# Pairing a minibinder with the edge of a repressor's β-sheet

An exposed β-strand poses a double chemical problem. Its backbone amides and carbonyls need hydrogen-bond partners in place of water, while the side chains beside it need a surface of matching shape and polarity. Here the strand belongs to a transcriptional repressor from Actinomycetes, and the partner is a 93-residue minibinder.

Target sequence: MPLKEDKKIVERSTRQQSSILEALYGVDEFKSAQDIHALLSKKKLKVGLATVYRTLQKMAEKEDIDAIKSVDGETLYRHCGQNDGHHHHLICSKCGLTITVEGPAIENWTEKVAKENGFREVSHKVDIFGVCKSCKKK

Starting binder: GPARAEYEYEREVEGYPLRIRLRARQPVPPEFVDMVPEMAEDLVRIVLANELDEARFPMSFRFGDVELPVRGRMRLDDDGNFVMDADAELRAN

The predicted pose of the binder on its target:
Amino acid sequence: MPLKEDKKIVERSTRQQSSILEALYGVDEFKSAQDIHALLSKKKLKVGLATVYRTLQKMAEKEDIDAIKSVDGETLYRHCGQNDGHHHHLICSKCGLTITVEGPAIENWTEKVAKENGFREVSHKVDIFGVCKSCKKK
Amino acid sequence: GPARAEYEYEREVEGYPLRIRLRARQPVPPEFVDMVPEMAEDLVRIVLANELDEARFPMSFRFGDVELPVRGRMRLDDDGNFVMDADAELRAN
């Protein structure tokens, strides 16, 4: 039955999406799809790595989660906090610890360029990578 | 070979000398050129507040059909100077 099969597919997809999102909310760090898959495996949730990749990619495209490119070119994912808005991240390249930082010069510039050229906004992505104090002490 | 644009700045922030170099394959928008030293000052404050040895940054700005990716790093050298090196590439359809 097409409707029964469609409902079953939607229900499984929603359950998998919820499990992935729950894993993301369990950490405050940017994680790769492989790391998220490992977290799910520890909870004995059977979700294939390819499914994790596709689901994270779709959620990031819908802006349900944050996605960044690491310095190695790998995509890392993190949950969006409520009222997260537009902001910049400082990310530990060793452990993934992430904090929010301010970039007023960039925000002022993007607002000015948008106004002067009739855009509502200039789209921008700014992320900063360093090594946190804890990782430096080893 | 292709034309190159190079921009250099010197500032002082939080008592430290700051030297900035931006390289691009072609000239970048003048408004971006004007923003660079202020952005670098913000980065110095982030590095200091978080006790980083080095900060690496990818950035991307998009307006219309134009994209401006920027990559670089900020560090404090052995002489107590902040140094920022960045590369930019203006892309258009």

All structures and outcomes here are computed predictions of the interface, not measurements.

At the start, the binder's third strand pairs with target Ser123, Lys125, Asp127 and Phe129. Its first helix lies against target Leu90, Val101, Ile106 and Trp109, and the loop between these binder elements reaches target Lys133 and Lys136. Each mutant is made from, and compared with, the best design so far, which I call the working design. Mutations are always in the binder, whose interface residues run from 31 to 64.

## 1. D42A+S60N

The D42A+S60N mutant is predicted to lose affinity. Binder Asp42 rests against target Pro104 and hydrogen-bonds to the backbone of Ala105, whereas alanine only grazes Ala105. Asn60 keeps serine's backbone bond to target Lys125. A carboxylate suits the free amides at the start of a helix, so its removal is the likelier cost, though binder Pro58 also loses its backbone bond to target Asp127.

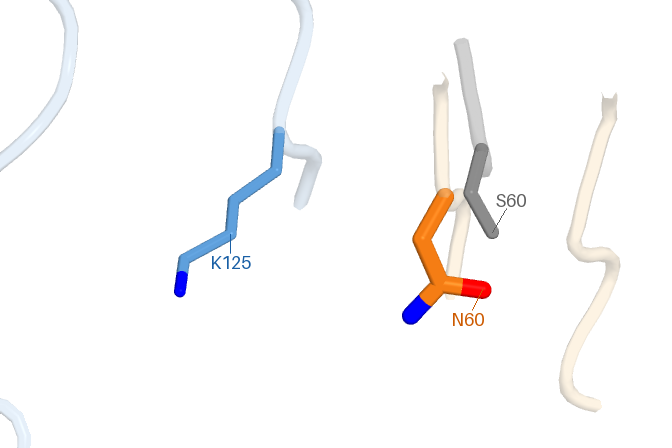
S60N beside target Lys125, with the old side chain gray, the new one orange and target residues blue. The close-ups each come from a single predicted structure, whose polar contacts are dashed; the text follows the consensus of the predictions, so the two can differ.

## 2. D53Y+F63L

For D53Y+F63L, the prediction is reduced binding. Binder Asp53 forms a salt bridge with target Lys136, while the uncharged tyrosine finds no steady partner. Binder Glu51 also loses its backbone bond to that lysine. Leu63 still meets target Trp109, Phe119 and Val122, so I suspect the loosened loop.

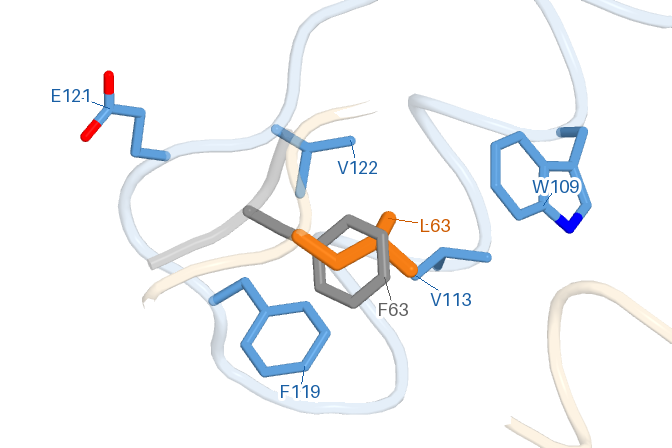
F63L among target Trp109, Val113, Phe119 and Val122.

## 3. A55G+F61L

With A55G+F61L, the modelled complex seems far more loosely bound. No reliable placement emerges, so there are no new contacts to read. In the working design, binder Ala55 brushes target Ile128 and Phe129, and Phe61 sits against Ile106, Trp109, Thr110 and His124. Both mutations remove nonpolar bulk, and glycine may also make the strand too flexible.

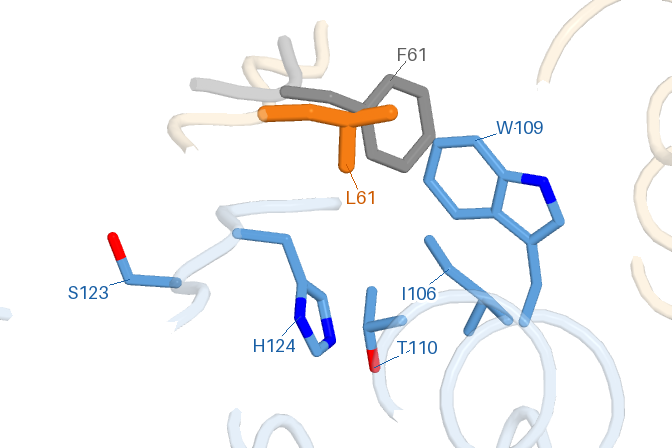
F61L with target Ile106, Trp109, Thr110 and His124.

## 4. D42H+E51F

The D42H+E51F mutant is expected to lose a great deal of affinity. Binder His42 touches target Ala105 without making aspartate's hydrogen bond. Phe51 keeps the backbone bond to target Lys136 but replaces the Lys133 salt bridge with plain contact. Either carboxylate could matter, although both mutants lacking Asp42 have now fared worse.

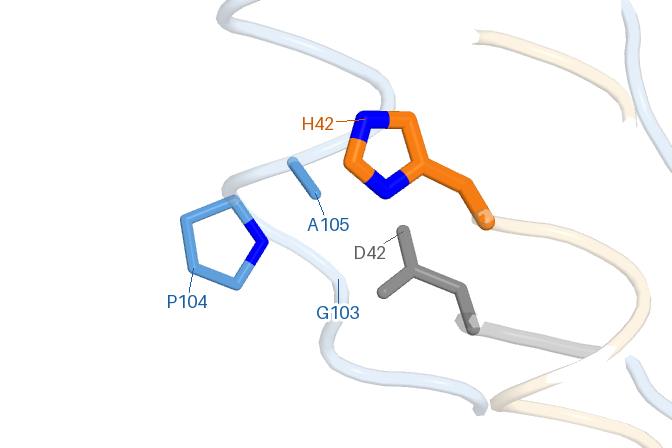
D42H beside target Gly103, Pro104 and Ala105.

## 5. A55V+R56Y

A55V+R56Y is predicted to enhance binding. Where binder Ala55 only brushes target Ile128 and Phe129, valine settles against both. Tyr56 keeps arginine's backbone bond to Phe129. Valine's branched, nonpolar side chain suits a β-strand and plausibly fills spare room, but tyrosine also favors strands and may share the credit. Both mutations are carried forward in the new working design.

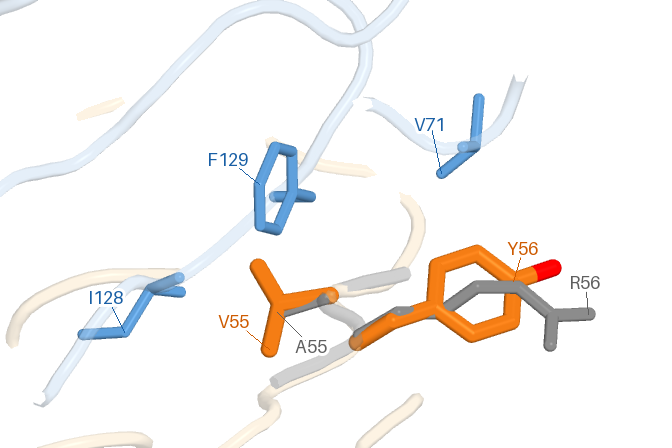
A55V+R56Y near target Ile128 and Phe129.

## 6. E38A+F63L

With E38A+F63L, the predicted complex seems about as tightly bound. Binder Ala38 nestles against target Ala105, which glutamate hardly reaches. Phe63 in the working design contacts target Val113, Phe119 and Val122; leucine keeps Val113 and exchanges the others for Arg120. Leucine appears tolerable here, which supports blaming D53Y in mutant 2. The working design stays unchanged.

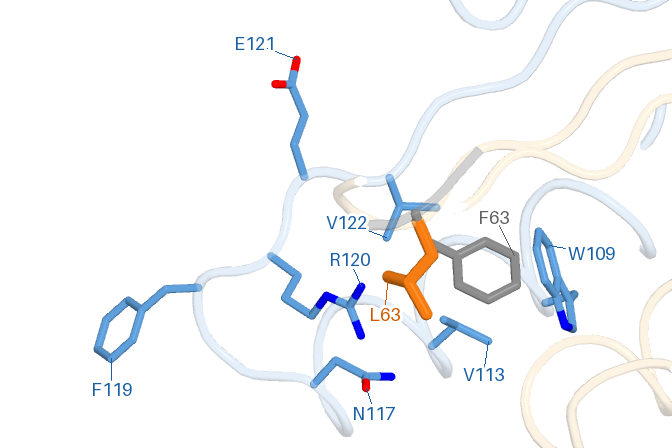
F63L among target Val113, Phe119, Arg120 and Val122.

## 7. E51M+F63W

The E51M+F63W mutant keeps roughly the same computed affinity. Binder Met51 gives up the salt bridge to target Lys133 but retains the backbone bond to Lys136. Trp63 lies against target Trp109 and Val113, leaving Phe119 and Val122. Unless the mutations offset each other, that salt bridge is dispensable and position 63 can accommodate a larger ring.

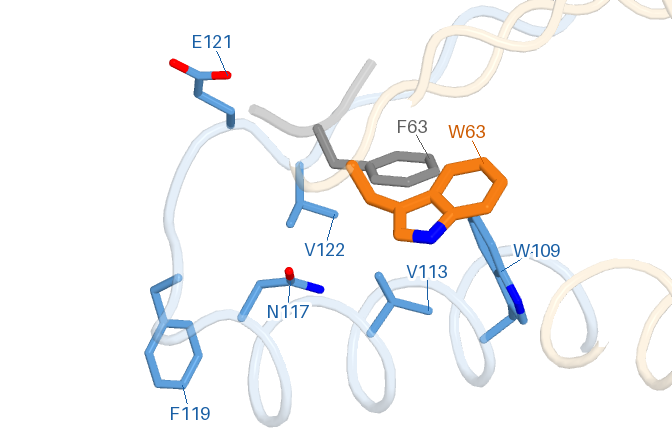
F63W among target Trp109, Val113, Phe119 and Val122.

## 8. L52E+V55D

For L52E+V55D, the prediction is greatly reduced binding. The binder has no convincing placement on the target. Its Leu52 normally covers target Leu90, and its Val55 covers Ile128 and Phe129. Carboxylates here would have to shed water against hydrocarbon, which probably explains the result, though their separate costs are unknown.

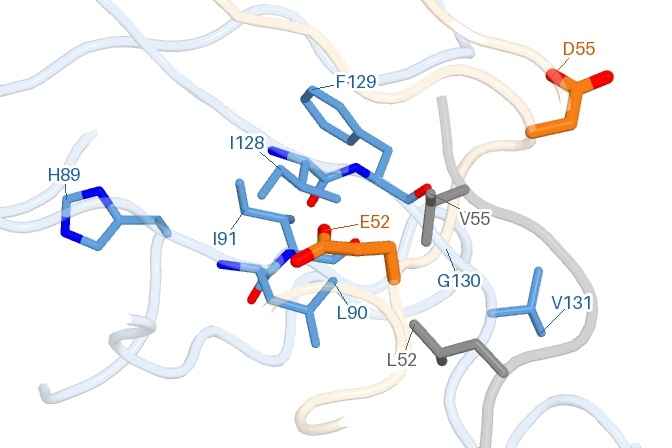
L52E+V55D laid onto the working design's pose, near target Leu90, Ile128 and Phe129.

## 9. M35L+E51N

With M35L+E51N, the modelled complex seems more loosely bound. Binder Leu35 preserves methionine's contacts with target Ala105, Ile106 and Trp109. Asn51 loses both the Lys133 salt bridge and the backbone bond to Lys136. Since Met51 keeps the latter with no overall penalty, the loop's position may matter more than the charge at 51.

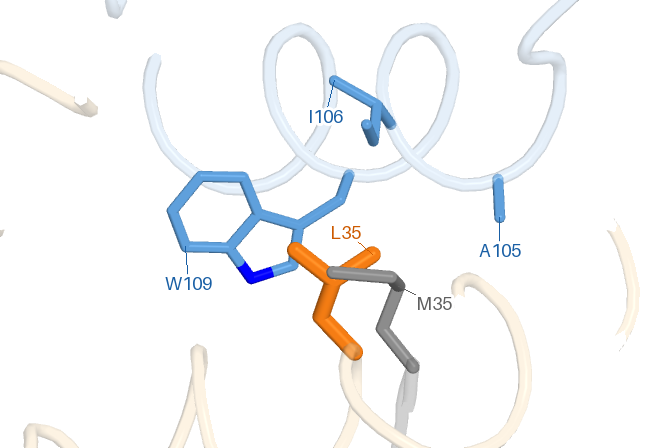
M35L beside target Ala105, Ile106 and Trp109.

## 10. E38D+S60T

The E38D+S60T mutant is expected to keep its affinity. Binder Asp38, like glutamate, only skims target Ala105, and Thr60 maintains the backbone bond to target Lys125. Serine, asparagine and threonine all make that bond, as one would expect of a main-chain interaction.

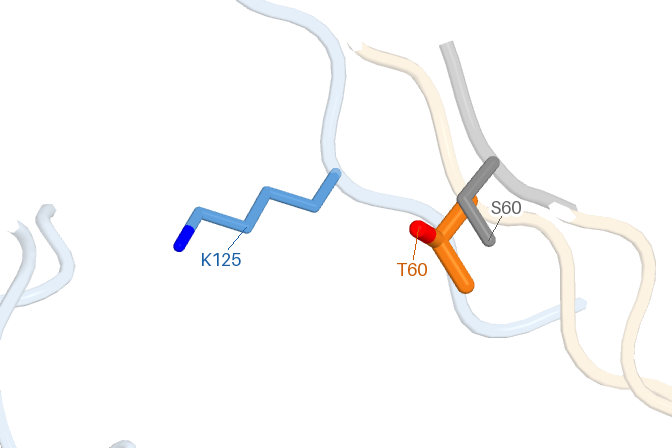
S60T beside target Lys125.

## 11. I46L+M59L

I46L+M59L is predicted to do little to binding. Binder Leu46 extends isoleucine's contact with target Val101 to Leu90 and Ile128. Meanwhile, Leu59 holds target Val126 but lets go of Ile106, and the binder strand loses its Val55-neighboring contact from Phe57 to Ile128 and Pro58's bond to Asp127. Gains on the helix and losses on the strand may cancel.

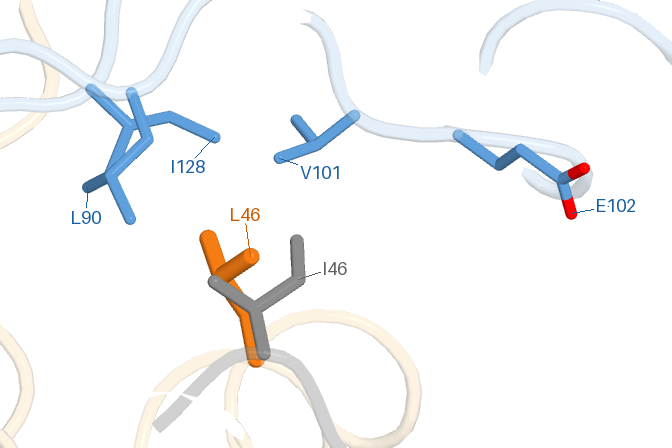
I46L among target Leu90, Val101 and Ile128.

## 12. I46M+F61Q

With I46M+F61Q, the computed complex seems much more loosely bound. Binder Met46 reaches the same target residues as Leu46. Gln61 retains target Trp109 and His124 but loses phenylalanine's contacts with Ile106, Thr110 and Val126, and binder Met35 and Met39 also come away from Ile106. Glutamine may be costly because it gives up nonpolar contact without gaining a hydrogen bond.

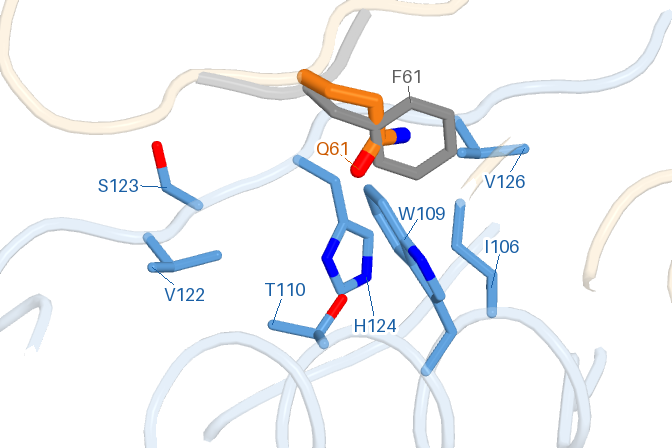
F61Q among target Ile106, Trp109, Thr110, His124 and Val126.

## 13. P58F+F61L

The P58F+F61L mutant is predicted to keep about the same affinity. Binder Phe58 preserves the backbone bond to target Asp127 and the contact with Phe129. Leu61 loses target Thr110 and Val126 but still meets Ile106, Trp109 and His124. Leucine can apparently serve here, which points to Gly55 in mutant 3, although the surrounding sequence differs.

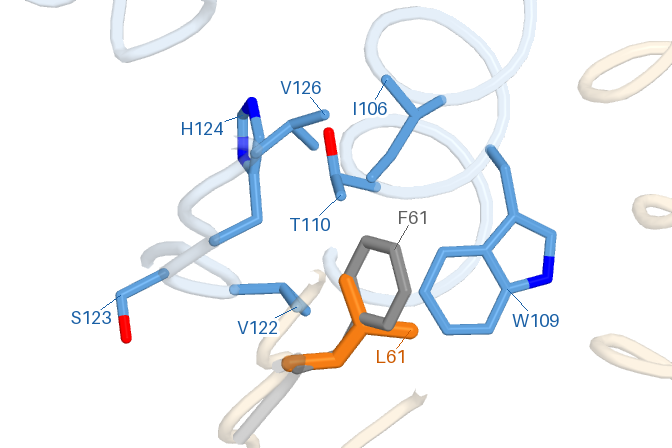
F61L among target Ile106, Trp109, Thr110, His124 and Val126.

## 14. F57Y+F63Q

For F57Y+F63Q, the prediction is sharply reduced binding. Binder Phe57 rests on target Ile128, whereas tyrosine only brushes it and Asp127. Gln63 keeps target Phe119 but loses Val113 and Val122, and binder Pro58's backbone bond disappears. Each mutation brings a polar group to a hydrophobic surface, so either could be responsible.

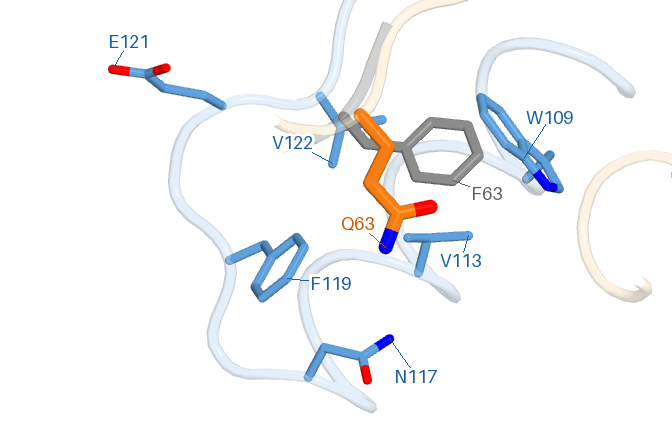
F63Q among target Val113, Phe119 and Val122.

## 15. D53Y+F63I

With D53Y+F63I, the modelled complex seems more loosely bound. Binder Tyr53 again forfeits the salt bridge, now just grazing target Lys136. Ile63 stays in nonpolar company, keeping target Val113 and Val122 and trading Phe119 for Trp109. Both mutants carrying D53Y fare worse, suggesting that this ion pair is useful.

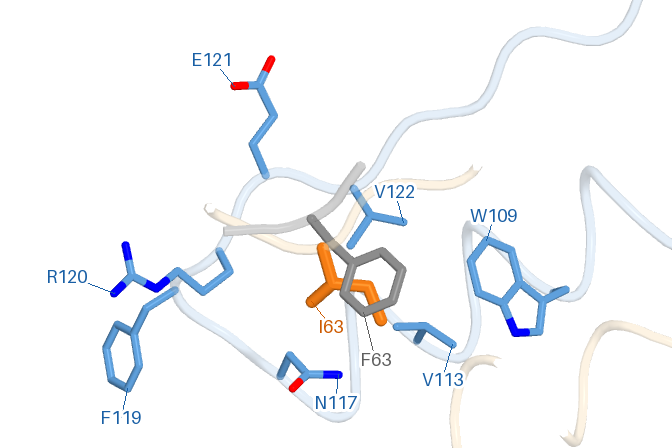
F63I among target Trp109, Val113, Phe119 and Val122.

## 16. I46L+Y56W

The I46L+Y56W mutant keeps essentially the same predicted affinity. Binder Leu46 again adds target Leu90 and Ile128 to Val101. Trp56 retains the backbone bond to target Phe129 and spreads over Ser93, Phe129 and Gly130. The contacts do not explain why this broader coverage brings no gain.

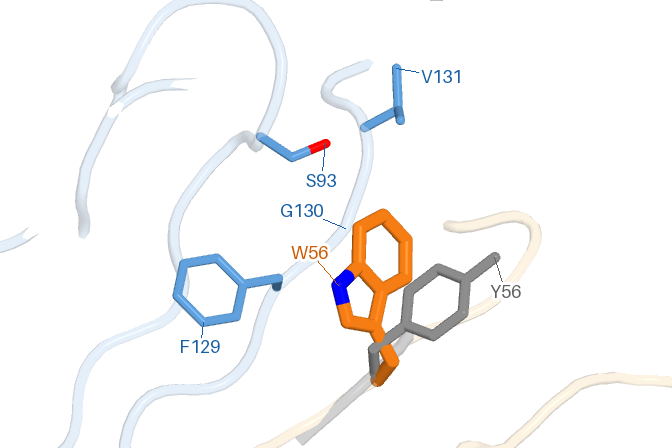
Y56W beside target Ser93, Phe129 and Gly130.

## 17. F57V+F61E

F57V+F61E is predicted to enhance binding. Binder Val57 keeps the contact with target Ile128 using a smaller side chain. Glu61 gives up Ile106 and Val126 but stays against target Trp109 and His124, and now hydrogen-bonds to Thr110 and His124. On the binder helix, Glu38 gains target Ile106 and Trp109 and Met39 gains Val126, while Met35 leaves Ala105 and Ile106.

The threonine hydroxyl and histidine ring offer polar partners within an otherwise greasy patch. Glutamate engages them where the similarly sized glutamine does not, which may repay the cost of burying a charge. Val57 could contribute too, and both mutations are carried forward.

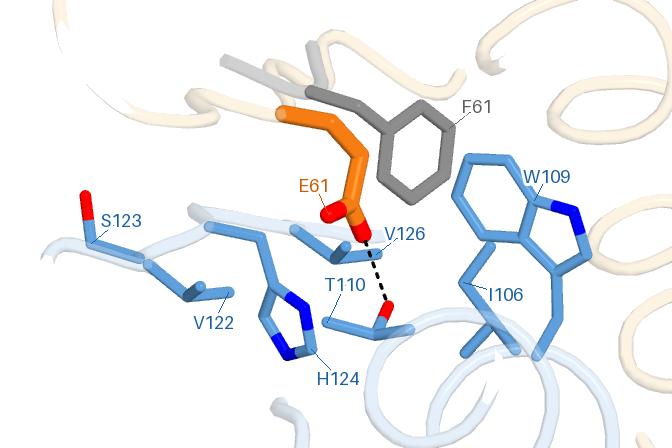
F61E among target Ile106, Trp109, Thr110, His124 and Val126.

## The final design

The best design overall is A55V+R56Y+F57V+F61E. It is predicted to bind far better than the starting binder, and its modelled interface is confident.

Final binder: GPARAEYEYEREVEGYPLRIRLRARQPVPPEFVDMVPEMAEDLVRIVLANELDEVYVPMSERFGDVELPVRGRMRLDDDGNFVMDADAELRAN

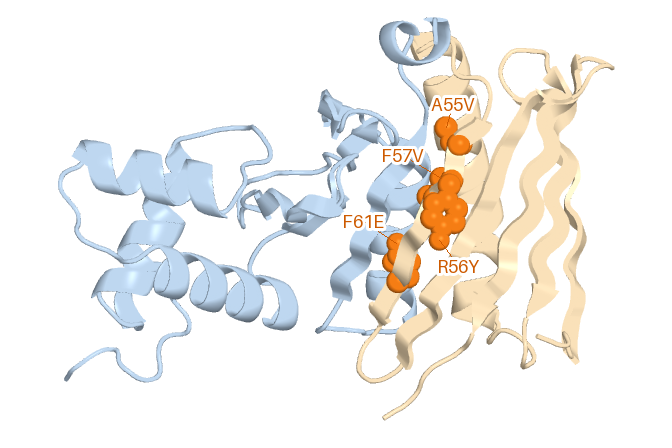
The whole final complex, with the target pale blue, the binder pale orange and side chains that differ from the start as orange spheres.

## What this target wants

The predictions favor a binder strand paired with the target's edge, through backbone bonds from binder positions 56, 60, 62 and 64 to target Phe129, Lys125, Ser123 and Glu121. Side chains at 56, 58 and 60 appear to have some latitude.

Beside that pairing, they favor nonpolar cover: Leu52 on target Leu90, valines at 55 and 57 on Ile128, and aliphatic residues at 35, 39, 43, 46 and 59 across Val101, Ile106, Trp109, Val126 and Ile128. Position 63 suits a sizeable hydrophobic residue facing target Val113, Phe119 and Val122.

Carboxylates are favored where they have specific partners: binder Asp42 at the backbone of target Ala105 and Ile106, Asp53 at Lys136, and Glu61 at Thr110 and His124. At 51, keeping the backbone bond to Lys136 seems more useful than keeping the charge.

The models argue against removing Asp42 or Asp53, and against glycine at 55, acids at 52 and 55, tyrosine at 57 and glutamine at 61 or 63. Because every mutant changes two residues, these preferences for individual positions remain inferences.